# An antibody Fv at the helix and strand of a DUF4333 domain

The target was a DUF4333 domain-containing protein from Mycobacteriaceae: MVSGGLSVASLALHAGIAQAQAPTVIPEAAAQTIVDVVSESTGFVPTDVECPSGVDAVVGQQFECAVTGPEGPYTAYMQISKVDGTYVEYQITTRRD

The starting binder was an antibody Fv: VH: QVQLVQSGAEVKKPGASVKVSCKASGYTFTDYNINWVRQATGQGLEWMGGMIVSSGITGYAQKFQGRVTMTTNTAISTAYMELSSLRSEDTAVYYCVRAEPLEFLNTNSKLFDPWGQGTLVTVSS VL: QSVLTQPPSASGTPGQRVTISCSGSSSNIGSGTVSWYQQLPGTAPKLLIYSNSKRASGVPDRFSGSKSGTSASLAIGGLQSEDEADYYCAAFDYSLDNDRVFGGGTRLTVL

Structure prediction before any mutation:
């Protein structure tokens, strides 16, 4: 499994160089980050995490992921705090739905 | 000041059980999770499991499933870990650890991770 | 036996940079993120690094973490005498039903 949430090369493979799209967050990588941070911070591993596709990988970008925890559904509010090549860091807050 | 104060050292024979207590102060006990970790002498740390104090929901590490029970008495802000069928390899320092609640996790604020002082449990024949 | 492998000891002199390795597998480090704990003599462990490279609150910039493949590294730059401690890596392991697994620890001596 590859760490980091940035996926640049897949879009560039099929488009001309002048038409490359902005990099987007890989949803599965963002989800894994939530699993790891939540597990470390709370001691409970979420049973499911789903994040949206198509999120631009830029500092300050916000998005939400659905989290299934031991007491039911939660929302993780994500904000990108760092982008370093293909590596993305997040600030994360969670609330019970 | 946030504190977790654990019960004193115990010496047990193989086959016995031990119950370690962890008294919390300086915060609202039911607002947080409590986790338990152990460390054998000269060895790495080993996660045992945890509890959501407000709901009583527990999760145990696979290695300890069937031998560990985690409970609380919220009236006195105290968590307990009981380990049964003790063996010599259970000799370790046992720690309680406060953990963030999933409902209000916030990586933007200063994270607290206070640990109890540890309880030595020695299992000898 | 620890699921994650660390060297049992490391040493350096004040001001040096020291690295501590942590070797795992595809079911743990390769699939997730790594945390590091510092344990000063006679004290409980303290979270140092989480999410591969993010420093916990109050941890100086001279501590850094990284991950590559199934291995991770903790680097301590500008080594100081108070850095003498045991250091543990940690990860979750999917083959152990998402149990948390730790390395055996590295005792860092500051000469």
């Amino acid at each position: 499994m590859v760490s980091g949430g940035l996926s640049v090369a897949s879009l560039a493979l099929h488009a001309g160089i002048a038409q490359a799209q902005a990099p987007t967050v890989i949803p599965e990588a963002a989800a894994q980050t939530i699993v790891d941070v939540v597990s470390e911070s709370t001691g409970f591993v979420p049973t499911d995490v789903e994040c949206p596709s198509g999120v631009d990988a830029v500092v300050g970008q916000q998005f939400e992921c659905a989290v299934t925890g031991p007491e039911g559904p939660y929302t993780a509010y994500m904000q990108i705090s760092k982008v370093d090549g293909t590596y993305v860091e997040y600030q994360i807050t969670t609330r019970r739905d | 000041q946030v504190q977790l104060v654990q019960s004193g050292a115990e010496v047990k024979k193989p086959g016995a059980s031990v119950k370690v207590s962890c008294k919390a102060s300086g915060y609202t006990f039911t607002d947080y999770n409590i986790n338990w970790v152990r460390q054998a002498t000269g060895q790495g740390l080993e996660w045992m499991g945890g509890m959501i104090v407000s709901s009583g929901i527990t999760g145990y590490a696979q290695k300890f499933q069937g031998r560990v029970t985690m409970t609380t008495n919220t009236a006195i802000s105290t968590a307990y870990m009981e380990l049964s069928s003790l063996r010599s390899e259970d000799t370790a320092v046992y720690y309680c650890v406060r953990a963030e609640p999933l409902e209000f996790l916030n990586t933007n604020s200063k994270l607290f991770d206070p640990w109890g002082q540890g309880t030595l449990v020695t299992v000898s024949s | 036996q620890s699921v994650l492998t660390q060297p049992p000891s490391a040493s350096g002199t004040p001001g040096q940079r020291v690295t501590i390795s942590c070797s795992g597998s595809s079911s743990n480090i390769g699939s997730g993120t790594v945390s590091w704990y510092q344990q000063l003599p006679g004290t409980a462990p303290k979270l140092l690094i989480y999410s591969n490279s993010k420093r916990a609150s109050g941890v100086p910039d001279r501590f850094s973490g990284s991950k590559s493949g199934t291995s991770a590294s903790l680097a301590i730059g500008g080594l100081q005498s108070e850095d003498e401690a045991d250091y543990y890596c940690a990860a979750f392991d999917y083959s152990l039903d998402n149990d948390r697994v730790f390395g055996g620890g590295t005792r860092l001596t500051v000469l």

The site comprised a target helix (Q32 to T42), a strand (Y90 to R96), nearby Y74, and loops around F44 and P70. CDR-H3 ran along the strand and reached the helix, CDR-H2 met the loops, and the light chain faced the helix's acidic residues, D36 and E40.

Binder residues carry the prefix H: (heavy) or L: (light), and target residues have none. Numbering is sequential along each chain and follows no antibody scheme. All structures and binding effects described here were computed, not measured. A script made each mutant from the template, meaning the best design up to that point.

## Contacts along the target helix

The first mutant carried H:L105M. The leucine lay against V38 and T94 and shared a backbone hydrogen bond with T94. Modeling suggested that the binder lost affinity, so the template was kept. No reliable pose emerged, but branched leucine may fit between helix and strand better than flexible methionine.

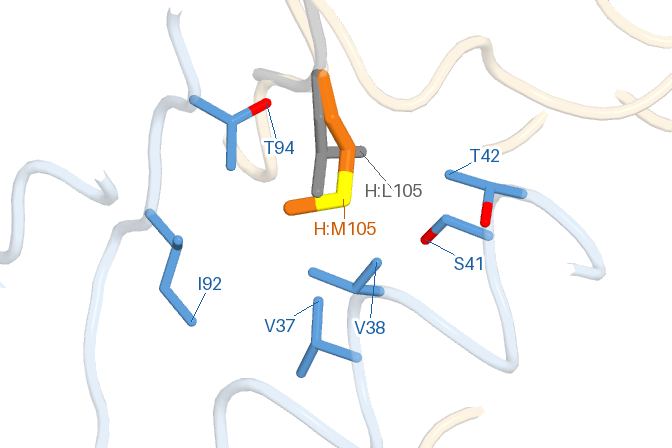
H:L105M near V38, I92 and T94, with the old side chain gray, the new one orange and target residues blue. Throughout, dashed lines are the polar contacts of just the one model drawn; the description keeps to bonds found in a majority of the models.

L:T33D and L:Y50I were tried together. The threonine touched and hydrogen-bonded to D36, while the framework tyrosine grazed E40. The predicted effect on binding was a decrease. The isoleucine remained marginal, and the aspartate lost the hydrogen bonds while placing its negative charge beside D36. Repulsion was a likely cause, although neither change was tested alone.

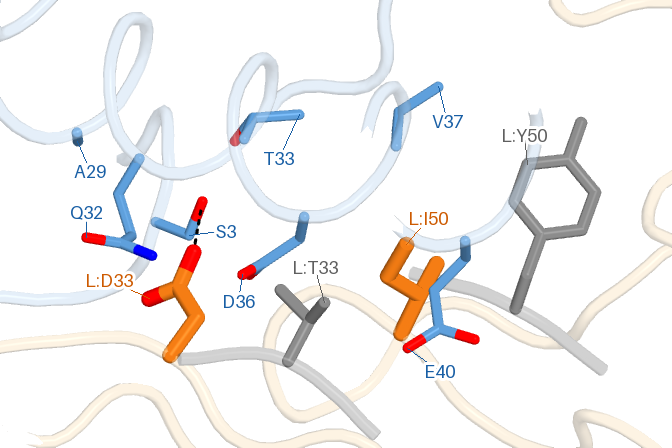
L:T33D and L:Y50I with target residues including D36 and E40.

L:F92T replaced a ring that rested on S39 and V45. Against the template, this mutant was predicted to bind more weakly. Threonine reached S39 but not V45, suggesting that the larger side chain supplied useful nonpolar contact. Elsewhere, H:E103 gained a backbone hydrogen bond with R95, and H:N106 lost its packing against T93.

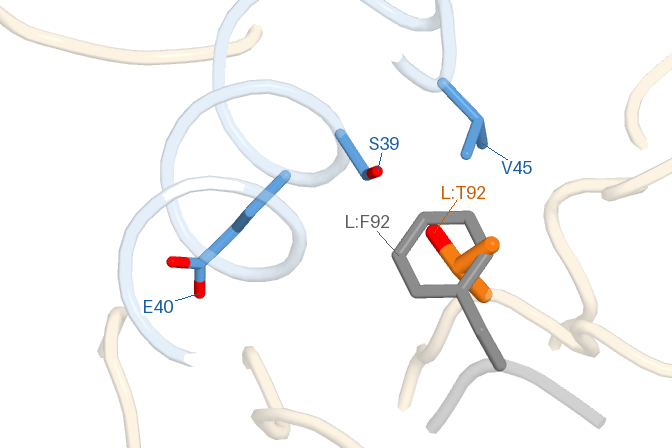
L:F92T beside S39, E40 and V45.

## The heavy-chain loops around F44 and Y74

H:N33Q was paired with H:L102M. The asparagine hydrogen-bonded to the backbone of T42, and the leucine contacted V38, Y74 and T94, also bonding to T94 through its own backbone. Modeling indicated a large loss of affinity. The complex could not be placed with confidence, so no contacts explained the loss or assigned it to either change.

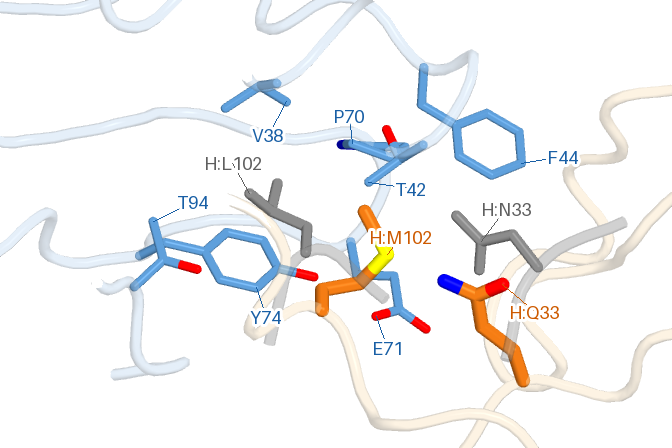
H:N33Q and H:L102M with V38, T42, Y74 and T94.

H:F112D altered a CDR-H3 residue that had no stable contact with the target. The computed effect on binding was an increase, and this mutant became the template. Aspartate made no stable contact either, leaving the gain unexplained, though an indirect effect on loop shape was possible.

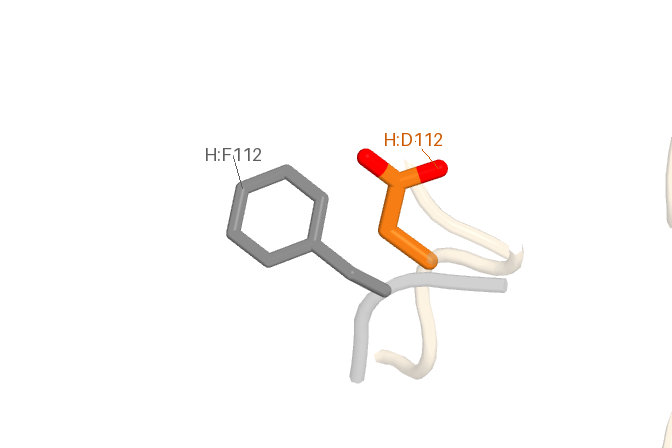
H:F112D, with no target residue near enough to be drawn.

The next mutant combined H:T58Y and H:L102Y. The threonine only brushed F44, whereas the leucine now sat among V38, T42, F44 and Y74. Relative to the template, the mutant was expected to bind far more weakly. It gave no dependable pose. A bulky ring with a hydroxyl might have suited this largely nonpolar pocket poorly, but H:T58Y could also have contributed.

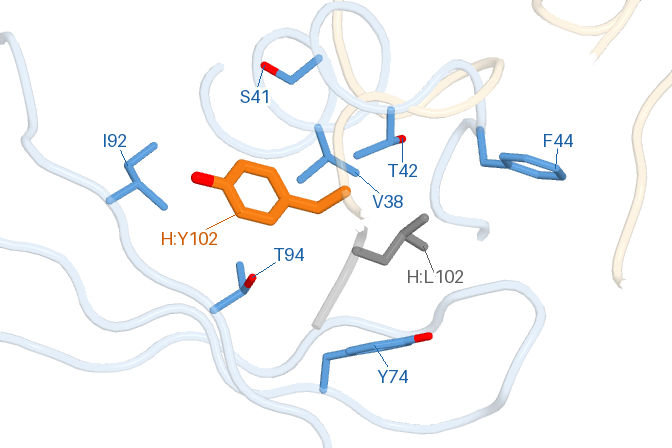
H:L102Y laid onto the template's pose, among V38, T42, F44 and Y74.

H:I52S and H:L102F changed the same leucine along with an isoleucine that covered F44, P70 and E71. In the model, the binder lost affinity. Serine kept F44 and hydrogen-bonded to E71 but gave up P70. Phenylalanine retained the leucine's contacts and added P46, V67, G69 and P70. The ring may have crowded the pocket, or its wider reach may have failed to offset the missing isoleucine.

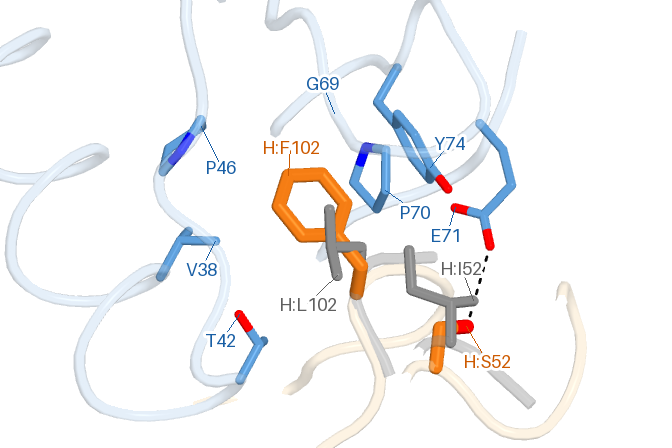
H:I52S and H:L102F with V38, P46, P70, E71 and Y74.

H:E103D shortened a glutamate that lay against Y74 and R96, close to the like charge of E71. The predicted result was a large decrease in binding. The charge was unchanged, and without a trustworthy pose the cause remained unclear.

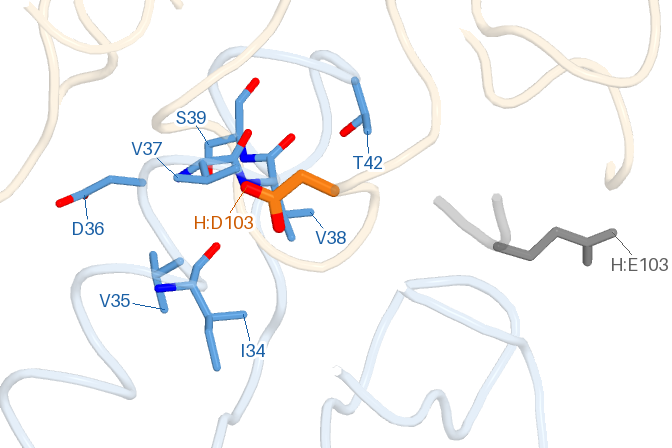
H:E103D laid onto the template's pose, with I34 to S39 and T42 drawn.

H:G50V and H:P101S replaced residues that made only glancing contact, with F44 and T42 respectively. Compared with the template, the mutant was predicted to bind more tightly, and both changes were carried forward. Valine settled against G43 and F44, while serine stayed peripheral. H:L102 exchanged packing at T42 for T94, H:F104 lost its packing against R95, and H:L105 lost a hydrogen bond to T94. Filling the space left by glycine plausibly helped, although removing proline could also have relaxed CDR-H3.

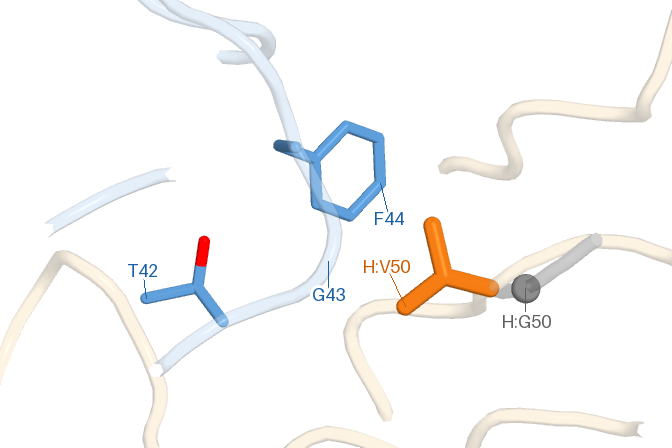
H:G50V beside T42, G43 and F44.

## The target strand and the light-chain flank

H:T107L was combined with L:K54I. The threonine hydrogen-bonded to the I92 backbone through both its main chain and its hydroxyl, and the lysine formed a salt bridge with E89. Modeling suggested a steep fall in affinity. Leucine kept the main-chain pairing and reached V37, but the hydroxyl bond and salt bridge disappeared, and H:L105 lost its packing against V38. Either polar loss could have outweighed the added nonpolar contact.

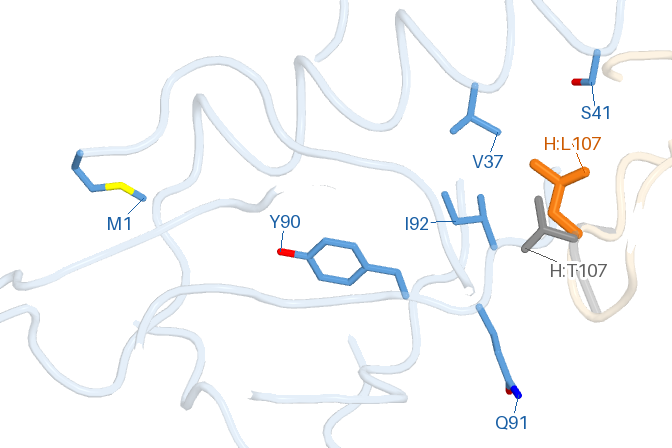
H:T107L with V37, Q91 and I92.

H:E103D then reappeared, accompanied by L:F92W. The glutamate lay against R96 and near E71, and the phenylalanine rested on S39 and V45. Predicted binding increased, and the mutant became the template. Aspartate formed a salt bridge with R96. Tryptophan kept the old contacts, added G43 and hydrogen-bonded to the S39 backbone, as its ring NH allows. L:Y94 also engaged V35 and D36, while H:V50 lost its packing against F44. Because H:E103D alone had fared badly in an earlier template, its effect probably depended on the tryptophan or the intervening heavy-chain changes.

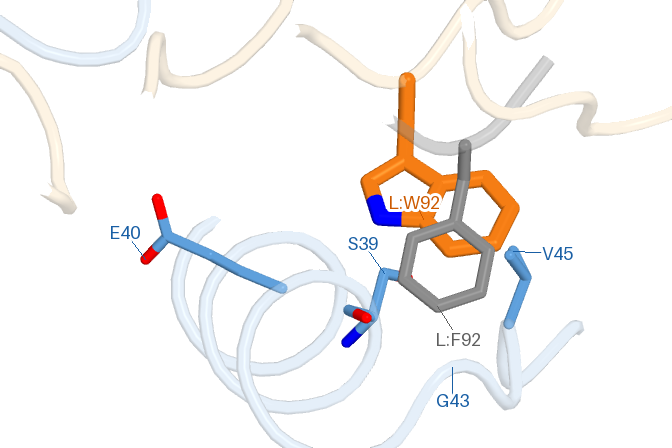
L:F92W beside S39, G43 and V45.

H:L105Q came with L:Y50P. The leucine contacted V38 and T94, with backbone hydrogen bonds to T94 and R95, and the tyrosine now leaned on E40. Set against the template, the mutant was computed to bind far more weakly. Its pose was uncertain. A polar amide between helix and strand, or a proline distorting the framework, could have been responsible.

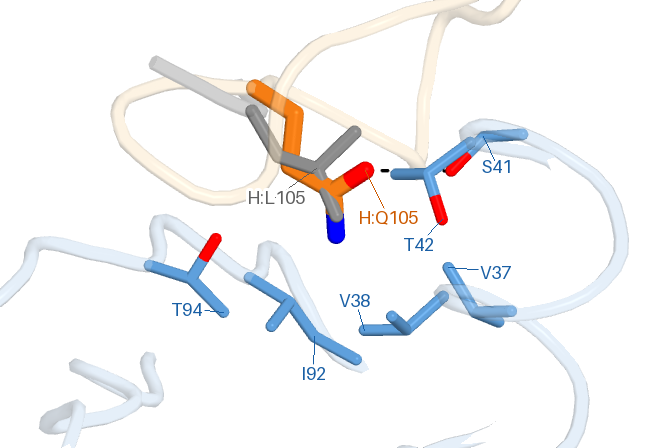
H:L105Q near V38, I92 and T94.

H:L105D and H:L111F replaced that same leucine and another that scarcely reached S41. Modeling pointed to a large loss of affinity. No credible pose was obtained. Burying a charge beside V38 would probably be costly, although the phenylalanine's share was unknown.

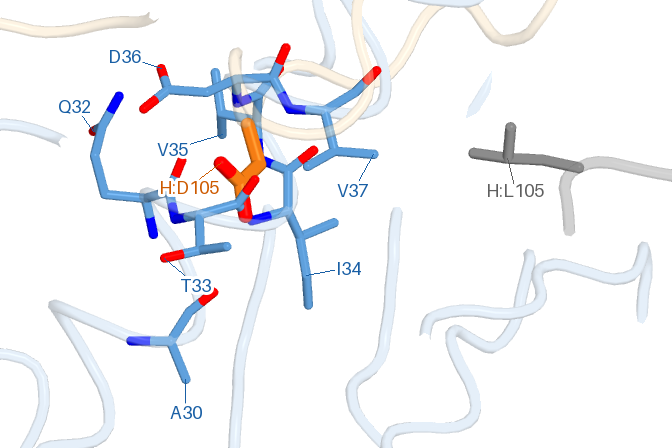
H:L105D laid onto the template's pose, with A30 and Q32 to V37 drawn.

H:N106S altered a residue that only skimmed I92 and T93. The predicted change in binding was negligible, and the template was retained. Serine touched the same residues just as lightly, although H:T107 lost its packing against I92. Neither small polar side chain appeared to contribute much.

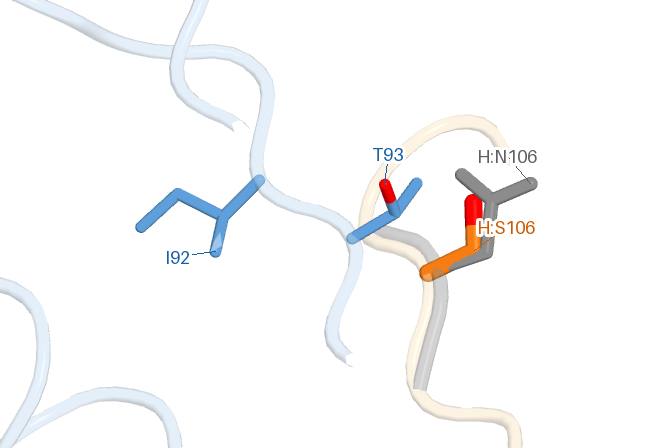
H:N106S beside I92 and T93.

H:L105N changed only the leucine lying against V38 and T94. Next to the template, this mutant was expected to bind much more weakly. No pose could be assigned reliably. Since asparagine is close to leucine in size, the result suggested a need for nonpolar character, while the earlier methionine mutant implied that shape mattered too.

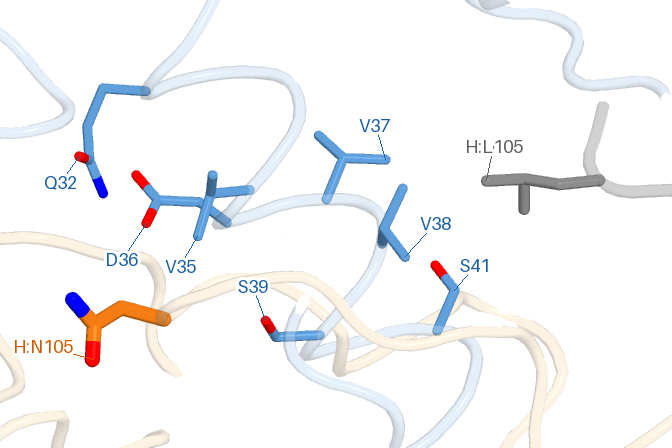
H:L105N laid onto the template's pose, with helix residues including V35, V38 and S41.

H:D103W was paired with L:Y94R. The aspartate formed the salt bridge with R96, and the tyrosine covered V35 and V45 while hydrogen-bonding to D36. Modeling suggested that affinity dropped sharply. Tryptophan lay against Y74 and R96 and hydrogen-bonded to E71, while arginine formed a salt bridge with D36 but left both valines. Packing of H:T107 against I92 and L:Y50 against E40 was also lost. The new interactions apparently did not compensate, though the two changes could not be separated.

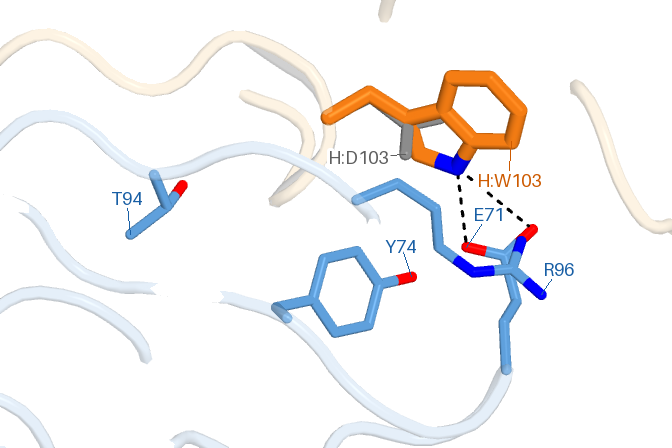
H:D103W with E71, Y74 and R96.

H:L102P and H:F104G replaced the leucine seated among V38, F44, Y74 and T94, and a phenylalanine in faint contact with T94 and R95. The computed effect on binding was a decrease. Proline touched T42, F44 and Y74 and kept the hydrogen bond to T94, but no longer packed against V38 or T94. Glycine paired with the T94 backbone, and L:S31 gained a hydrogen bond to Q32. H:D103 traded its R96 salt bridge for a bond to that residue's backbone. Together, the changes may have reshaped the loop at the expense of its side-chain contacts.

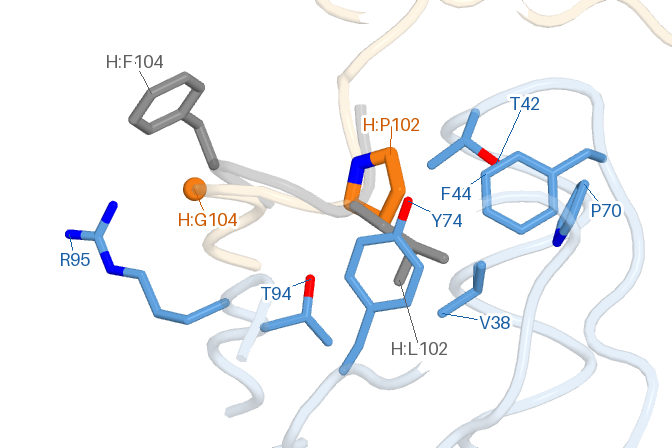
H:L102P and H:F104G with V38, F44, Y74, T94 and R95.

## The interface as a whole

The best design carried H:G50V, H:P101S, H:E103D, H:F112D and L:F92W, and was predicted to bind far better than the starting Fv.

Its sequence was: VH: QVQLVQSGAEVKKPGASVKVSCKASGYTFTDYNINWVRQATGQGLEWMGVMIVSSGITGYAQKFQGRVTMTTNTAISTAYMELSSLRSEDTAVYYCVRAESLDFLNTNSKLDDPWGQGTLVTVSS VL: QSVLTQPPSASGTPGQRVTISCSGSSSNIGSGTVSWYQQLPGTAPKLLIYSNSKRASGVPDRFSGSKSGTSASLAIGGLQSEDEADYYCAAWDYSLDNDRVFGGGTRLTVL

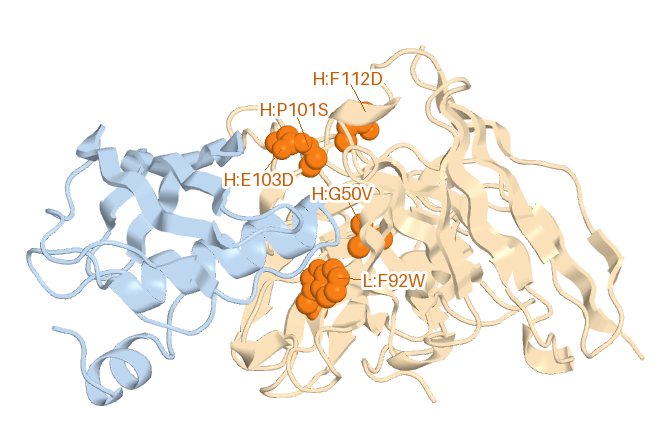
The final complex, with the target pale blue, the binder pale orange and side chains that differ from the start as orange spheres.

The predictions favored a CDR-H3 that paired its backbone with S41, I92 and T94 and placed leucines at H:102 and H:105 against V38 and its neighbors. Every mutant replacing either leucine had weaker predicted binding, although only H:105 was tested alone. The preferred design also kept the hydroxyl of H:T107 at I92, the amide of H:N33 at T42 and nonpolar H:I52 at P70. Serine was tolerated at H:106, and aspartate was favored over phenylalanine at H:112 for reasons the contacts did not reveal.

Along the helix and the following loop, the models favored a large aromatic residue at L:92, tyrosine at L:94 and neutral hydrogen-bond donors facing D36 and E40. Valine at H:50 and an H:103 aspartate bridging to R96 were favored only in combination with other changes. The predictions argued against polar residues at H:105 and a small residue at L:92. Less directly, they also argued against aromatic rings or proline at H:102, negative charge beside D36, and giving up the salt bridges to R96 or E89.